The target was UPF0235 protein DTO96_100854 from Betaproteobacteria, possibly a single domain of it: MIYLQERGGDVWLQVHVQPGAKHTAWAGEYGERIKIRLNAPPVEGRANTALTVWLAQQFGCVARNVVVLKGELSRTKTVCFSGMAGQYEEMRDRIALALRG

The starting binder was an antibody Fv with these heavy and light variable domains: VH: EVQLQESGPSLVKPSQTLSLTCSVTGDSITNHDLSWIRKFPGNKLEYMGYITKKGDTNYHPSLKSRISITRDTSKNQYYLQLNSVTTEDTATYYCASITEGVWGAGTTVTVSS VL: DIVLTQSPATLSVTPGDSVSLSCRASQSVYRVLHWYQQKSHESPRLLIKYANLLMSGIPSRFSGSGSGTDFTLSINSVETEDFGMYFCQQSYTDPYTFGGGTKLEIK

Predicted structure:
């Protein structure tokens, strides 16, 4: 899964974000990234907060440990899940399952 | 909590191989990525390389021809080997868990004839 | 290699002062920059990950900011236990590199 990588004790996710959706959801693969339709206005601070909160919920982790590392002002973002390297395979499997449904 | 302790010789002669051990307690090393870092006289830090919990290694390019990082999961230990040392390799050597950001106490190695 | 330049090299302060330590990268490391403290006779201690994520057990008087090439570690009301060396470190690209350090000392 080229968009999900272990980096030290952490996991990095390469995303493509589409703001302004009615419901936040996984929206399939988009090049070498995973696409997320995001229920948030296209205002940089609100979109990033909505994204990190939603991602934390998807993997059952604390939102403050989900950080946008790259692309804060861009639709193409790198998101870090701090301390979650031990859960990489579970995270990969959850994404794969969500893309099937 | 995970604890790390470096051990090995304090004095090594030029052209010899420096061999250090990092002993880990409080958790299995199969849960950790580990790095070796050295601090030169004058407080300059160099990231020498790391070994992942899967056993894959990454080395600083300037050291790649003479460094080896290995581990023994049954002893819960990591190892640093640095071949063909010179006086420029005199430093304090640390092992550190990348996973938890925890460092060992460090061991000072002097390379001198 | 990404060069991290820390300034000032030495910062002399009285306990209770608020201070800022600078780290500048030779090219963008985005937010993949970390701060370590090393007190005399101690091993380095990770304070902050990813520019501003404060590690568990680190006092709230420490904070970090910045992205790209310019980063700051701030200490609000320095305490006597804060004196020592501070290093920034990037793990965005290999080889990982450290800054030259800032020594925080009593005035």
């Amino acid at each position: 899964m080229i968009y999900l990588q272990e980096r030290g004790g952490d996991v990095w996710l390469q995303v493509h974000v589409q703001p302004g959706a009615k419901h936040t959801a996984w929206a399939g693969e988009y090049g070498e990234r995973i696409k997320i339709r995001l229920n948030a206005p296209p205002v940089e601070g609100r979109a990033n907060t909505a994204l990190t909160v939603w991602l934390a919920q998807q993997f059952g982790c604390v939102a403050r440990n989900v950080v946008v590392l790259k692309g804060e002002l861009s639709r193409t973002k790198t998101v870090c899940f701090s301390g979650m390297a031990g859960q990489y395979e579970e995270m990969r499997d959850r994404i794969a399952l969500a893309l099937r449904g | 909590e995970v604890q790390l302790q470096e051990s090995g010789p304090s004095l090594v002669k030029p052209s010899q191989t420096l061999s250090l051990t990092c002993s880990v307690t409080g958790d299995s090393i199969t849960n950790h990525d580990l790095s070796w870092i050295r601090k030169f006289p004058g407080n300059k830090l160099e990231y020498m390389g790391y070994i992942t919990k899967k056993g894959d290694t990454n080395y600083h390019p300037s050291l790649k021809s003479r460094i080896s990082i290995t581990r023994d999961t049954s002893k819960n230990q990591y190892y640093l080997q640095l071949n063909s040392v010179t006086t420029e390799d005199t430093a304090t050597y640390y092992c550190a868990s990348i996973t938890e950001g925890v460092w060992g106490a460090g061991t000072t190695v002097t390379v001198s004839s | 290699d990404i060069v991290l330049t820390q300034s000032p090299a030495t910062l002399s302060v009285t306990p209770g002062d608020s201070v800022s330590l600078s780290c500048r990268a030779s090219q963008s490391v985005y937010r993949v920059l970390h701060w370590y403290q090393q007190k005399s006779h101690e091993s380095p201690r990770l304070l902050i990950k990813y520019a501003n994520l404060l590690m568990s057990g680190i006092p709230s008087r420490f904070s970090g900011s910045g992205s790209g090439t310019d980063f700051t570690l701030s200490i609000n009301s320095v305490e006597t236990e804060d004196f020592g060396m501070y290093f920034c470190q990037q793990s965005y690209t290999d080889p990982y590199t450290f800054g030259g350090g800032t020594k925080l000392e009593i005035k």

Binder residues carry the prefix H: for the heavy chain or L: for the light chain, and target residues have no prefix. Numbering is sequential along each chain and follows no antibody scheme. The effect of every swap was inferred from modelled complexes, so structures and outcomes alike were computed and never measured.

The site comprised strand residues E6, R7, D10, W12, V67 to K70 and C80, along with loop residues G8, G9, R64, N65, E72, S82 and G83. It mixed charges of both signs with a hydrophobic patch formed by W12, L69 and C80.

In the starting model, the light chain made most of the contacts. L:Y30, L:R31 and L:V32 lay against K70, L69, E72 and W12. L:Y50 hydrogen-bonded to D10 and W12 while resting on D10, L69 and C80, and L:K49 engaged D10 and S82. L:S91 and L:Y92 each made a backbone hydrogen bond with R7. On the heavy chain, H:K53 paired with E6, and H:I98 and H:T99 sat against G8 and G9.

Each round modified the incumbent, meaning the best design up to that point, and was judged against it.

## Round 1: L:Y92->D

L:Y92->D was expected to improve binding. In CDR-L3, the tyrosine had made a backbone hydrogen bond with R7, whereas the aspartate formed a salt bridge with K70. Elsewhere, H:I98 lost its packing against G8. A carboxylate is a natural partner for a lysine, and the new charge pair plausibly outweighed both losses. This variant became the incumbent.

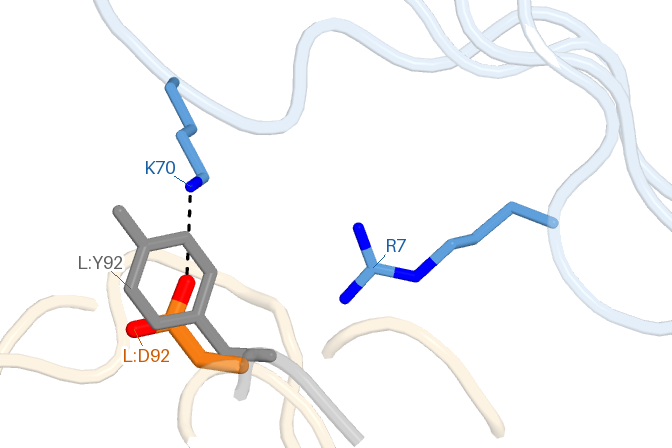
L:Y92->D is shown with R7 and K70, with the old side chain in gray, the new one in orange and target residues in blue. Throughout, dashed lines are the polar contacts of just the one model drawn; the text follows the consensus of the predictions, so the two can differ.

## Round 2: H:D33->T + L:Y30->K + L:L53->Y

The H:D33->T + L:Y30->K + L:L53->Y variant was predicted to lose much of its affinity for the target. Beforehand, H:D33 in CDR-H1 had grazed G8, L:Y30 in CDR-L1 had rested on K70, and L:L53 in CDR-L2 had lightly touched R64, N65, V67 and S82. The variant could not be placed reliably on the target, so its contacts were unknown.

A lysine beside K70 might have been repelled, and a tyrosine might have been too bulky for the leucine's place. With three swaps made together, none could be blamed individually, and all were dropped.

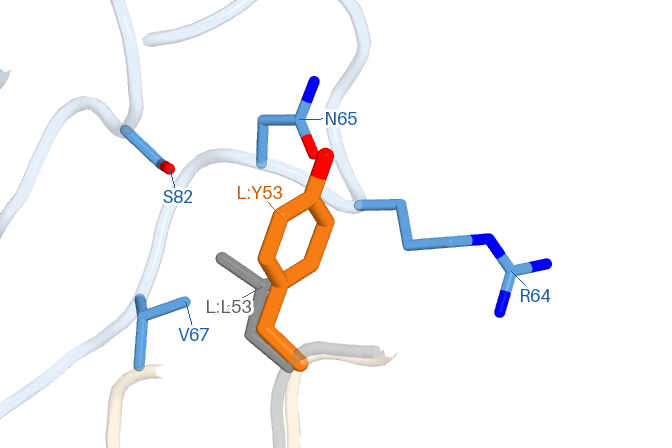
L:L53->Y is shown with R64, N65, V67 and S82, with the variant overlaid on the earlier design's pose.

## Round 3: L:V32->F

Following L:V32->F, the modelled complex showed severely impaired binding. The CDR-L1 valine had packed against W12, and with phenylalanine no trustworthy binding pose emerged. An aromatic ring can look like a good partner for tryptophan, but it needs far more room than valine does. Crowding was a likely explanation, and the valine stayed.

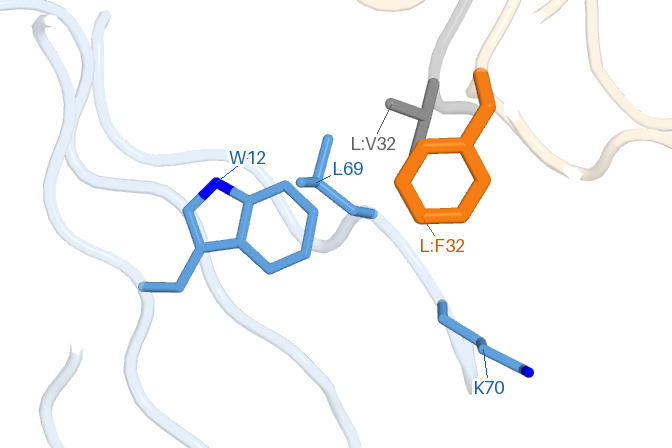
L:V32->F is shown with W12, L69 and K70.

## Round 4: H:I98->T

Under H:I98->T, predicted binding was essentially unaffected. This CDR-H3 isoleucine had no persistent target contact in the incumbent, and the smaller, more polar threonine only brushed G8 and G9. Glycines offer no side chain to pack against, so there was probably little to gain or lose. The swap was not kept.

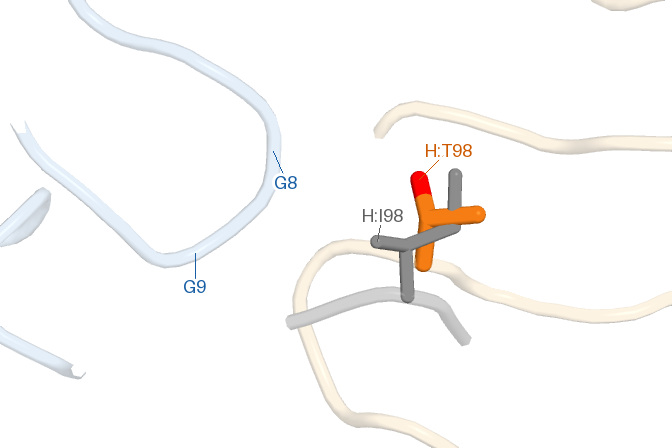
H:I98->T is shown with G8 and G9.

## Round 5: L:Y30->S

L:Y30->S was expected to weaken binding. Both the tyrosine and the serine packed against K70, so the contact partner alone did not explain the result. A tyrosine ring can cover much more of a lysine's hydrocarbon stem than serine can, which may have been the difference. The incumbent kept its tyrosine.

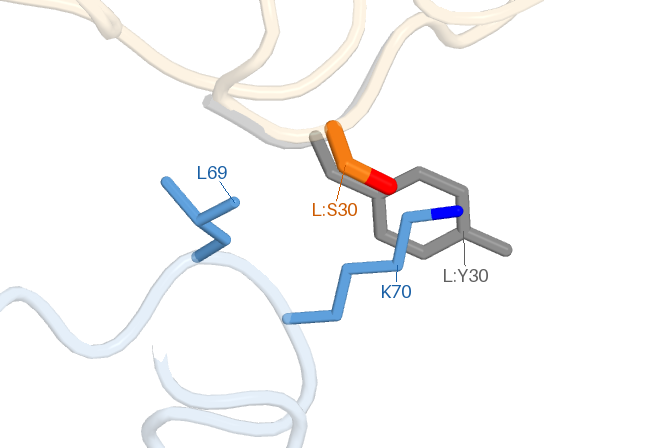
L:Y30->S is shown with L69 and K70.

## Round 6: L:Y96->W

The L:Y96->W variant was predicted to keep roughly the affinity of the incumbent. The CDR-L3 tyrosine had only skimmed R7, and the tryptophan made no lasting contact with the target. The larger ring found nothing new to hold, and the lost touch apparently mattered little. The tyrosine was retained.

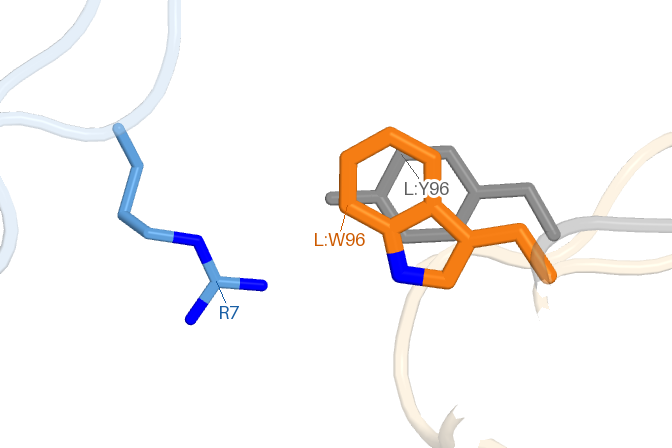
L:Y96->W is shown with R7.

## Round 7: L:R31->H

Following L:R31->H, the complex showed about the same computed binding. The CDR-L1 arginine had packed on L69, shared a backbone-to-backbone hydrogen bond with it, and formed a salt bridge with E72.

Histidine preserved both contacts with L69 and added another hydrogen bond to that residue's backbone. In place of the salt bridge, it packed on E72 and hydrogen-bonded to it. These polar contacts seemed to compensate for the charge pair without surpassing it, so the arginine remained.

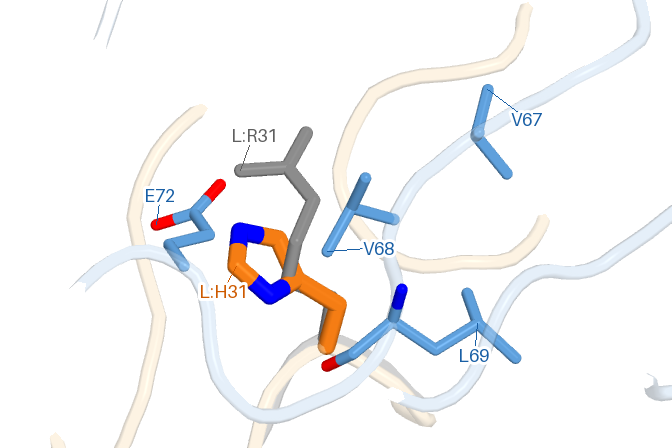
L:R31->H is shown with V67, V68, L69 and E72.

## Round 8: L:L53->V

Under L:L53->V, modelled binding was far worse. Leucine and valine made the same glancing contacts with R64, N65, V67 and S82, which left the size of the loss unexplained. Valine is shorter and branches closer to the backbone, so it might have filled the space less well or altered CDR-L2 near L:Y50. The swap was discarded, and it showed that a conservative change at a lightly touching position could still matter greatly.

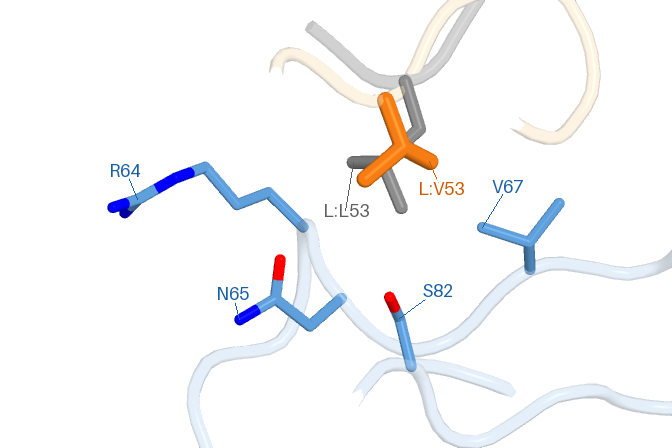
L:L53->V is shown with R64, N65, V67 and S82.

## Round 9: H:K53->M

H:K53->M was expected to leave binding much as it was. The CDR-H2 lysine had formed a salt bridge with E6, while the uncharged methionine made only faint contact with E6, G8 and A85. Elsewhere, L:D92 gained a backbone hydrogen bond with R7. Either that bond offset the loss or the salt bridge had been worth little, as is common for pairs exposed to water. The lysine was kept.

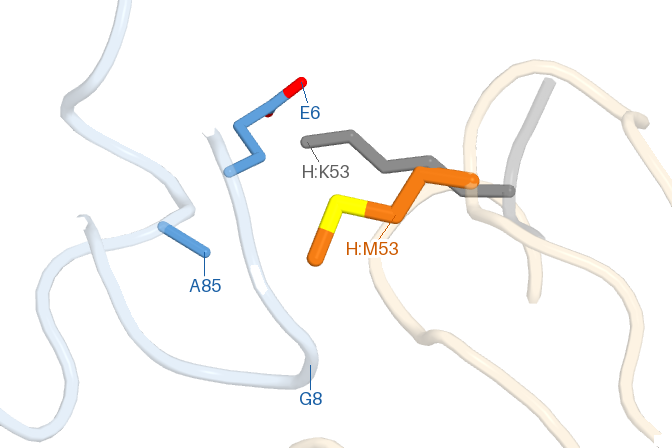
H:K53->M is shown with E6, G8 and A85.

## Round 10: L:K49->N

The L:K49->N variant was predicted to lose affinity. This framework lysine, just before CDR-L2, had made a salt bridge with D10 and a hydrogen bond to S82. Asparagine made neither and merely grazed D10. Being shorter and neutral, it probably lacked both the reach and the charge this spot called for, and it was not adopted.

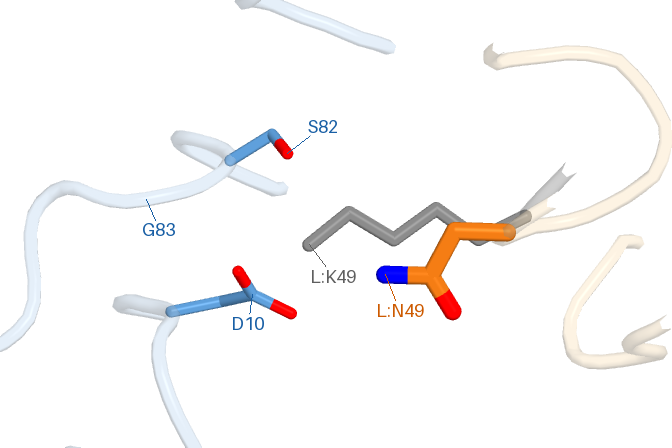
L:K49->N is shown with D10, S82 and G83.

## Round 11: H:T30->S

Following H:T30->S, the complex showed improved predicted binding. Neither threonine nor serine at this CDR-H1 position had a stable contact with the target, so the contacts gave no reason for the gain. Removing a methyl group might have subtly changed the loop, though that was only a guess. The variant became the incumbent, now carrying L:Y92->D + H:T30->S.

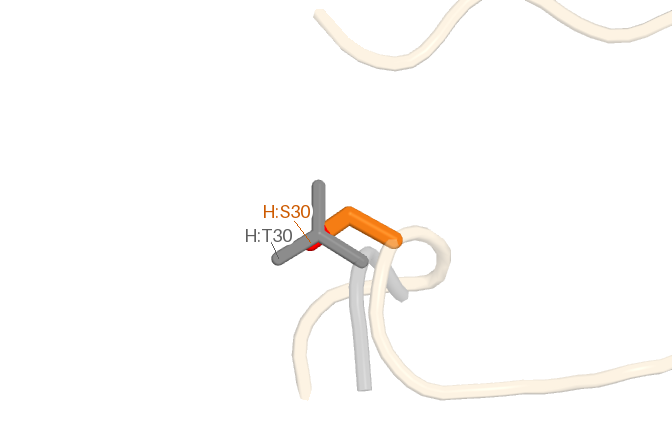
H:T30->S is shown, with no target residue close enough to be drawn.

## Round 12: L:R31->V

Under L:R31->V, computed binding was much worse. Valine still packed on L69, but the arginine's salt bridge with E72 and its backbone hydrogen bond with L69 both disappeared. Histidine, which had been tolerated in round 7, had kept that backbone bond and a polar link to E72. Together, the two rounds suggested that these polar contacts mattered more than a positive charge as such, and that packing alone was insufficient. The arginine again stayed.

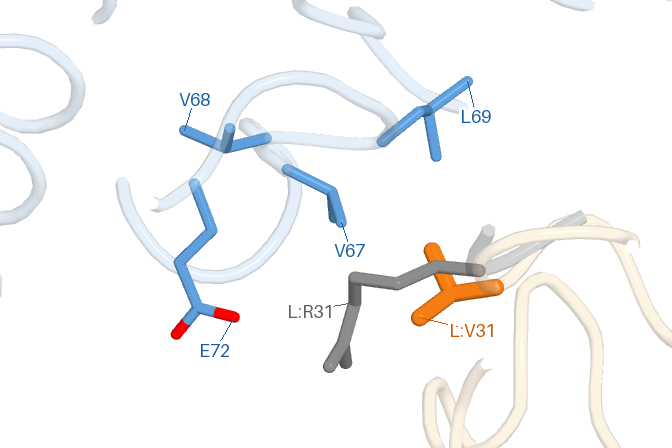
L:R31->V is shown with V67, V68, L69 and E72.

## Round 13: H:D56->E

H:D56->E was expected to leave binding about the same. Neither residue at this CDR-H2 position engaged the target consistently. The swap preserved the charge and lengthened the side chain by one methylene, evidently without reaching a partner. The incumbent was unchanged.

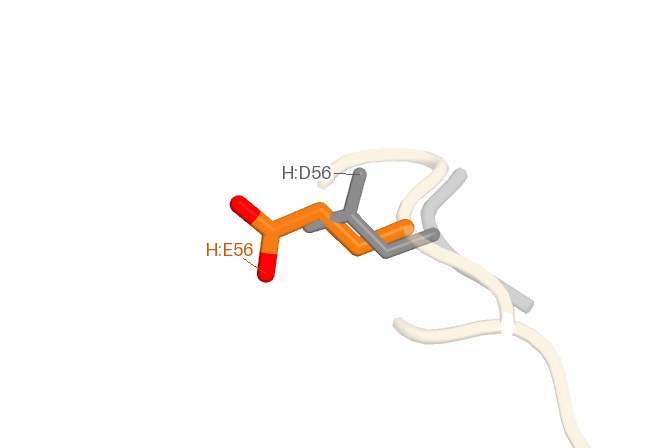
H:D56->E is shown, with no target residue near enough to appear.

## Round 14: H:D56->E + H:G101->E + L:N52->S

The H:D56->E + H:G101->E + L:N52->S variant was predicted to gain affinity. None of the three original residues had a steady hold on the target, and neither did H:E56 or, in CDR-L2, L:S52. H:E101 in CDR-H3 came close to D10, a meeting of like charges that would normally be unfavorable.

The contacts therefore did not account for the gain. H:D56->E had been neutral alone, which pointed toward the other two swaps or the combination, but neither of those two was tried separately. All three entered the new incumbent.

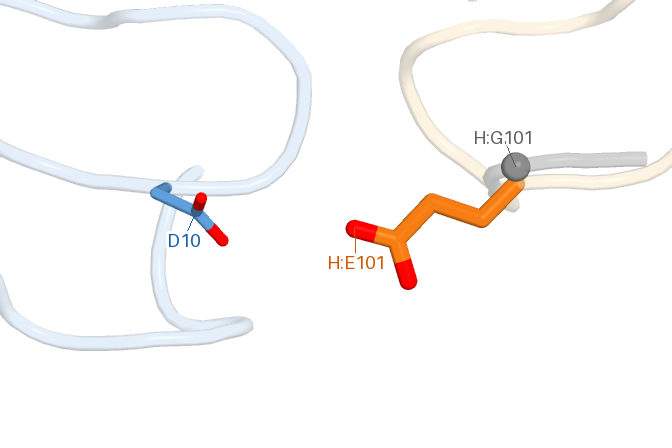
H:G101->E is shown with D10.

## Round 15: L:L54->P

Following L:L54->P, the complex showed essentially unchanged modelled binding. The CDR-L2 leucine had just brushed R64, and proline had no regular target contact. Proline restricts the backbone, yet this peripheral position seemed to accommodate it. The swap was not carried forward.

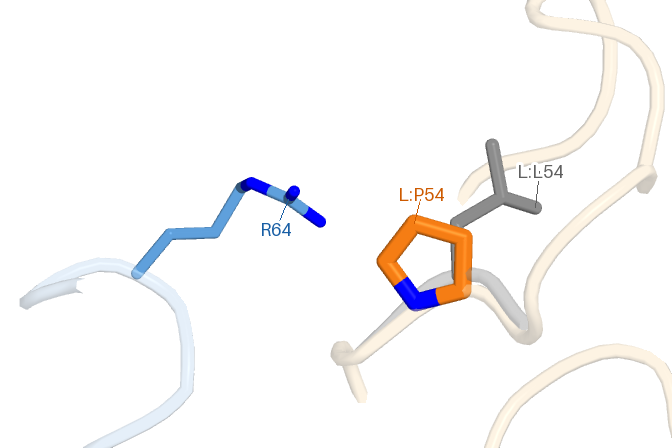
L:L54->P is shown with R64.

## The resulting design

The best design overall was the incumbent from round 14: VH: EVQLQESGPSLVKPSQTLSLTCSVTGDSISNHDLSWIRKFPGNKLEYMGYITKKGETNYHPSLKSRISITRDTSKNQYYLQLNSVTTEDTATYYCASITEEVWGAGTTVTVSS VL: DIVLTQSPATLSVTPGDSVSLSCRASQSVYRVLHWYQQKSHESPRLLIKYASLLMSGIPSRFSGSGSGTDFTLSINSVETEDFGMYFCQQSDTDPYTFGGGTKLEIK

It differed from the start by H:T30->S + H:D56->E + H:G101->E + L:N52->S + L:Y92->D. Its interface was modelled with confidence, and it was predicted to bind far better than the starting Fv.

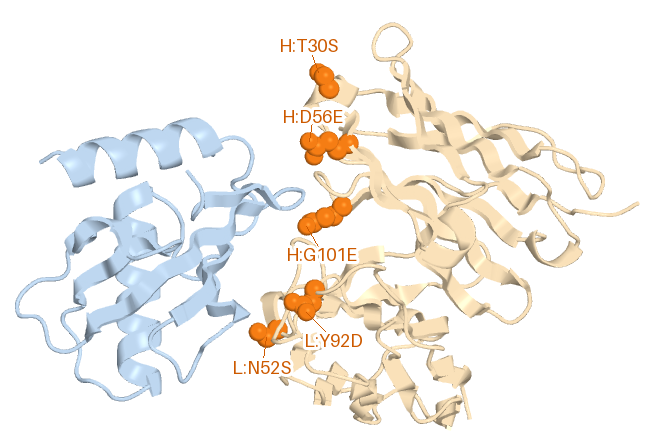
The whole final complex is shown with the target in pale blue, the binder in pale orange and the side chains that differ from the start as orange spheres.

## What the target wanted

The predictions favored an interface carried mainly by the light chain, with an acid at L:92 to meet K70 and a long, positive side chain at L:49 to reach D10 and S82. At L:31 they favored arginine or histidine, both of which kept the backbone bond with L69 and a polar contact with E72. They also preferred a broad tyrosine at L:30 against K70, a compact valine at L:32 against W12, and leucine at L:53. L:Y50 on the hydrophobic patch and L:S91 beside R7 held their contacts in the final model, though neither was varied.

The swaps to avoid, by these predictions, were a bulky ring at L:32, serine at L:30, asparagine at L:49, and valine at L:31 or L:53. Positions H:53, H:56, H:98, L:54 and L:96 tolerated the alternatives tried. H:T30->S and the three swaps of round 14 were favored without a visible interface explanation, so they offered no general rule, least of all for placing an acid beside D10.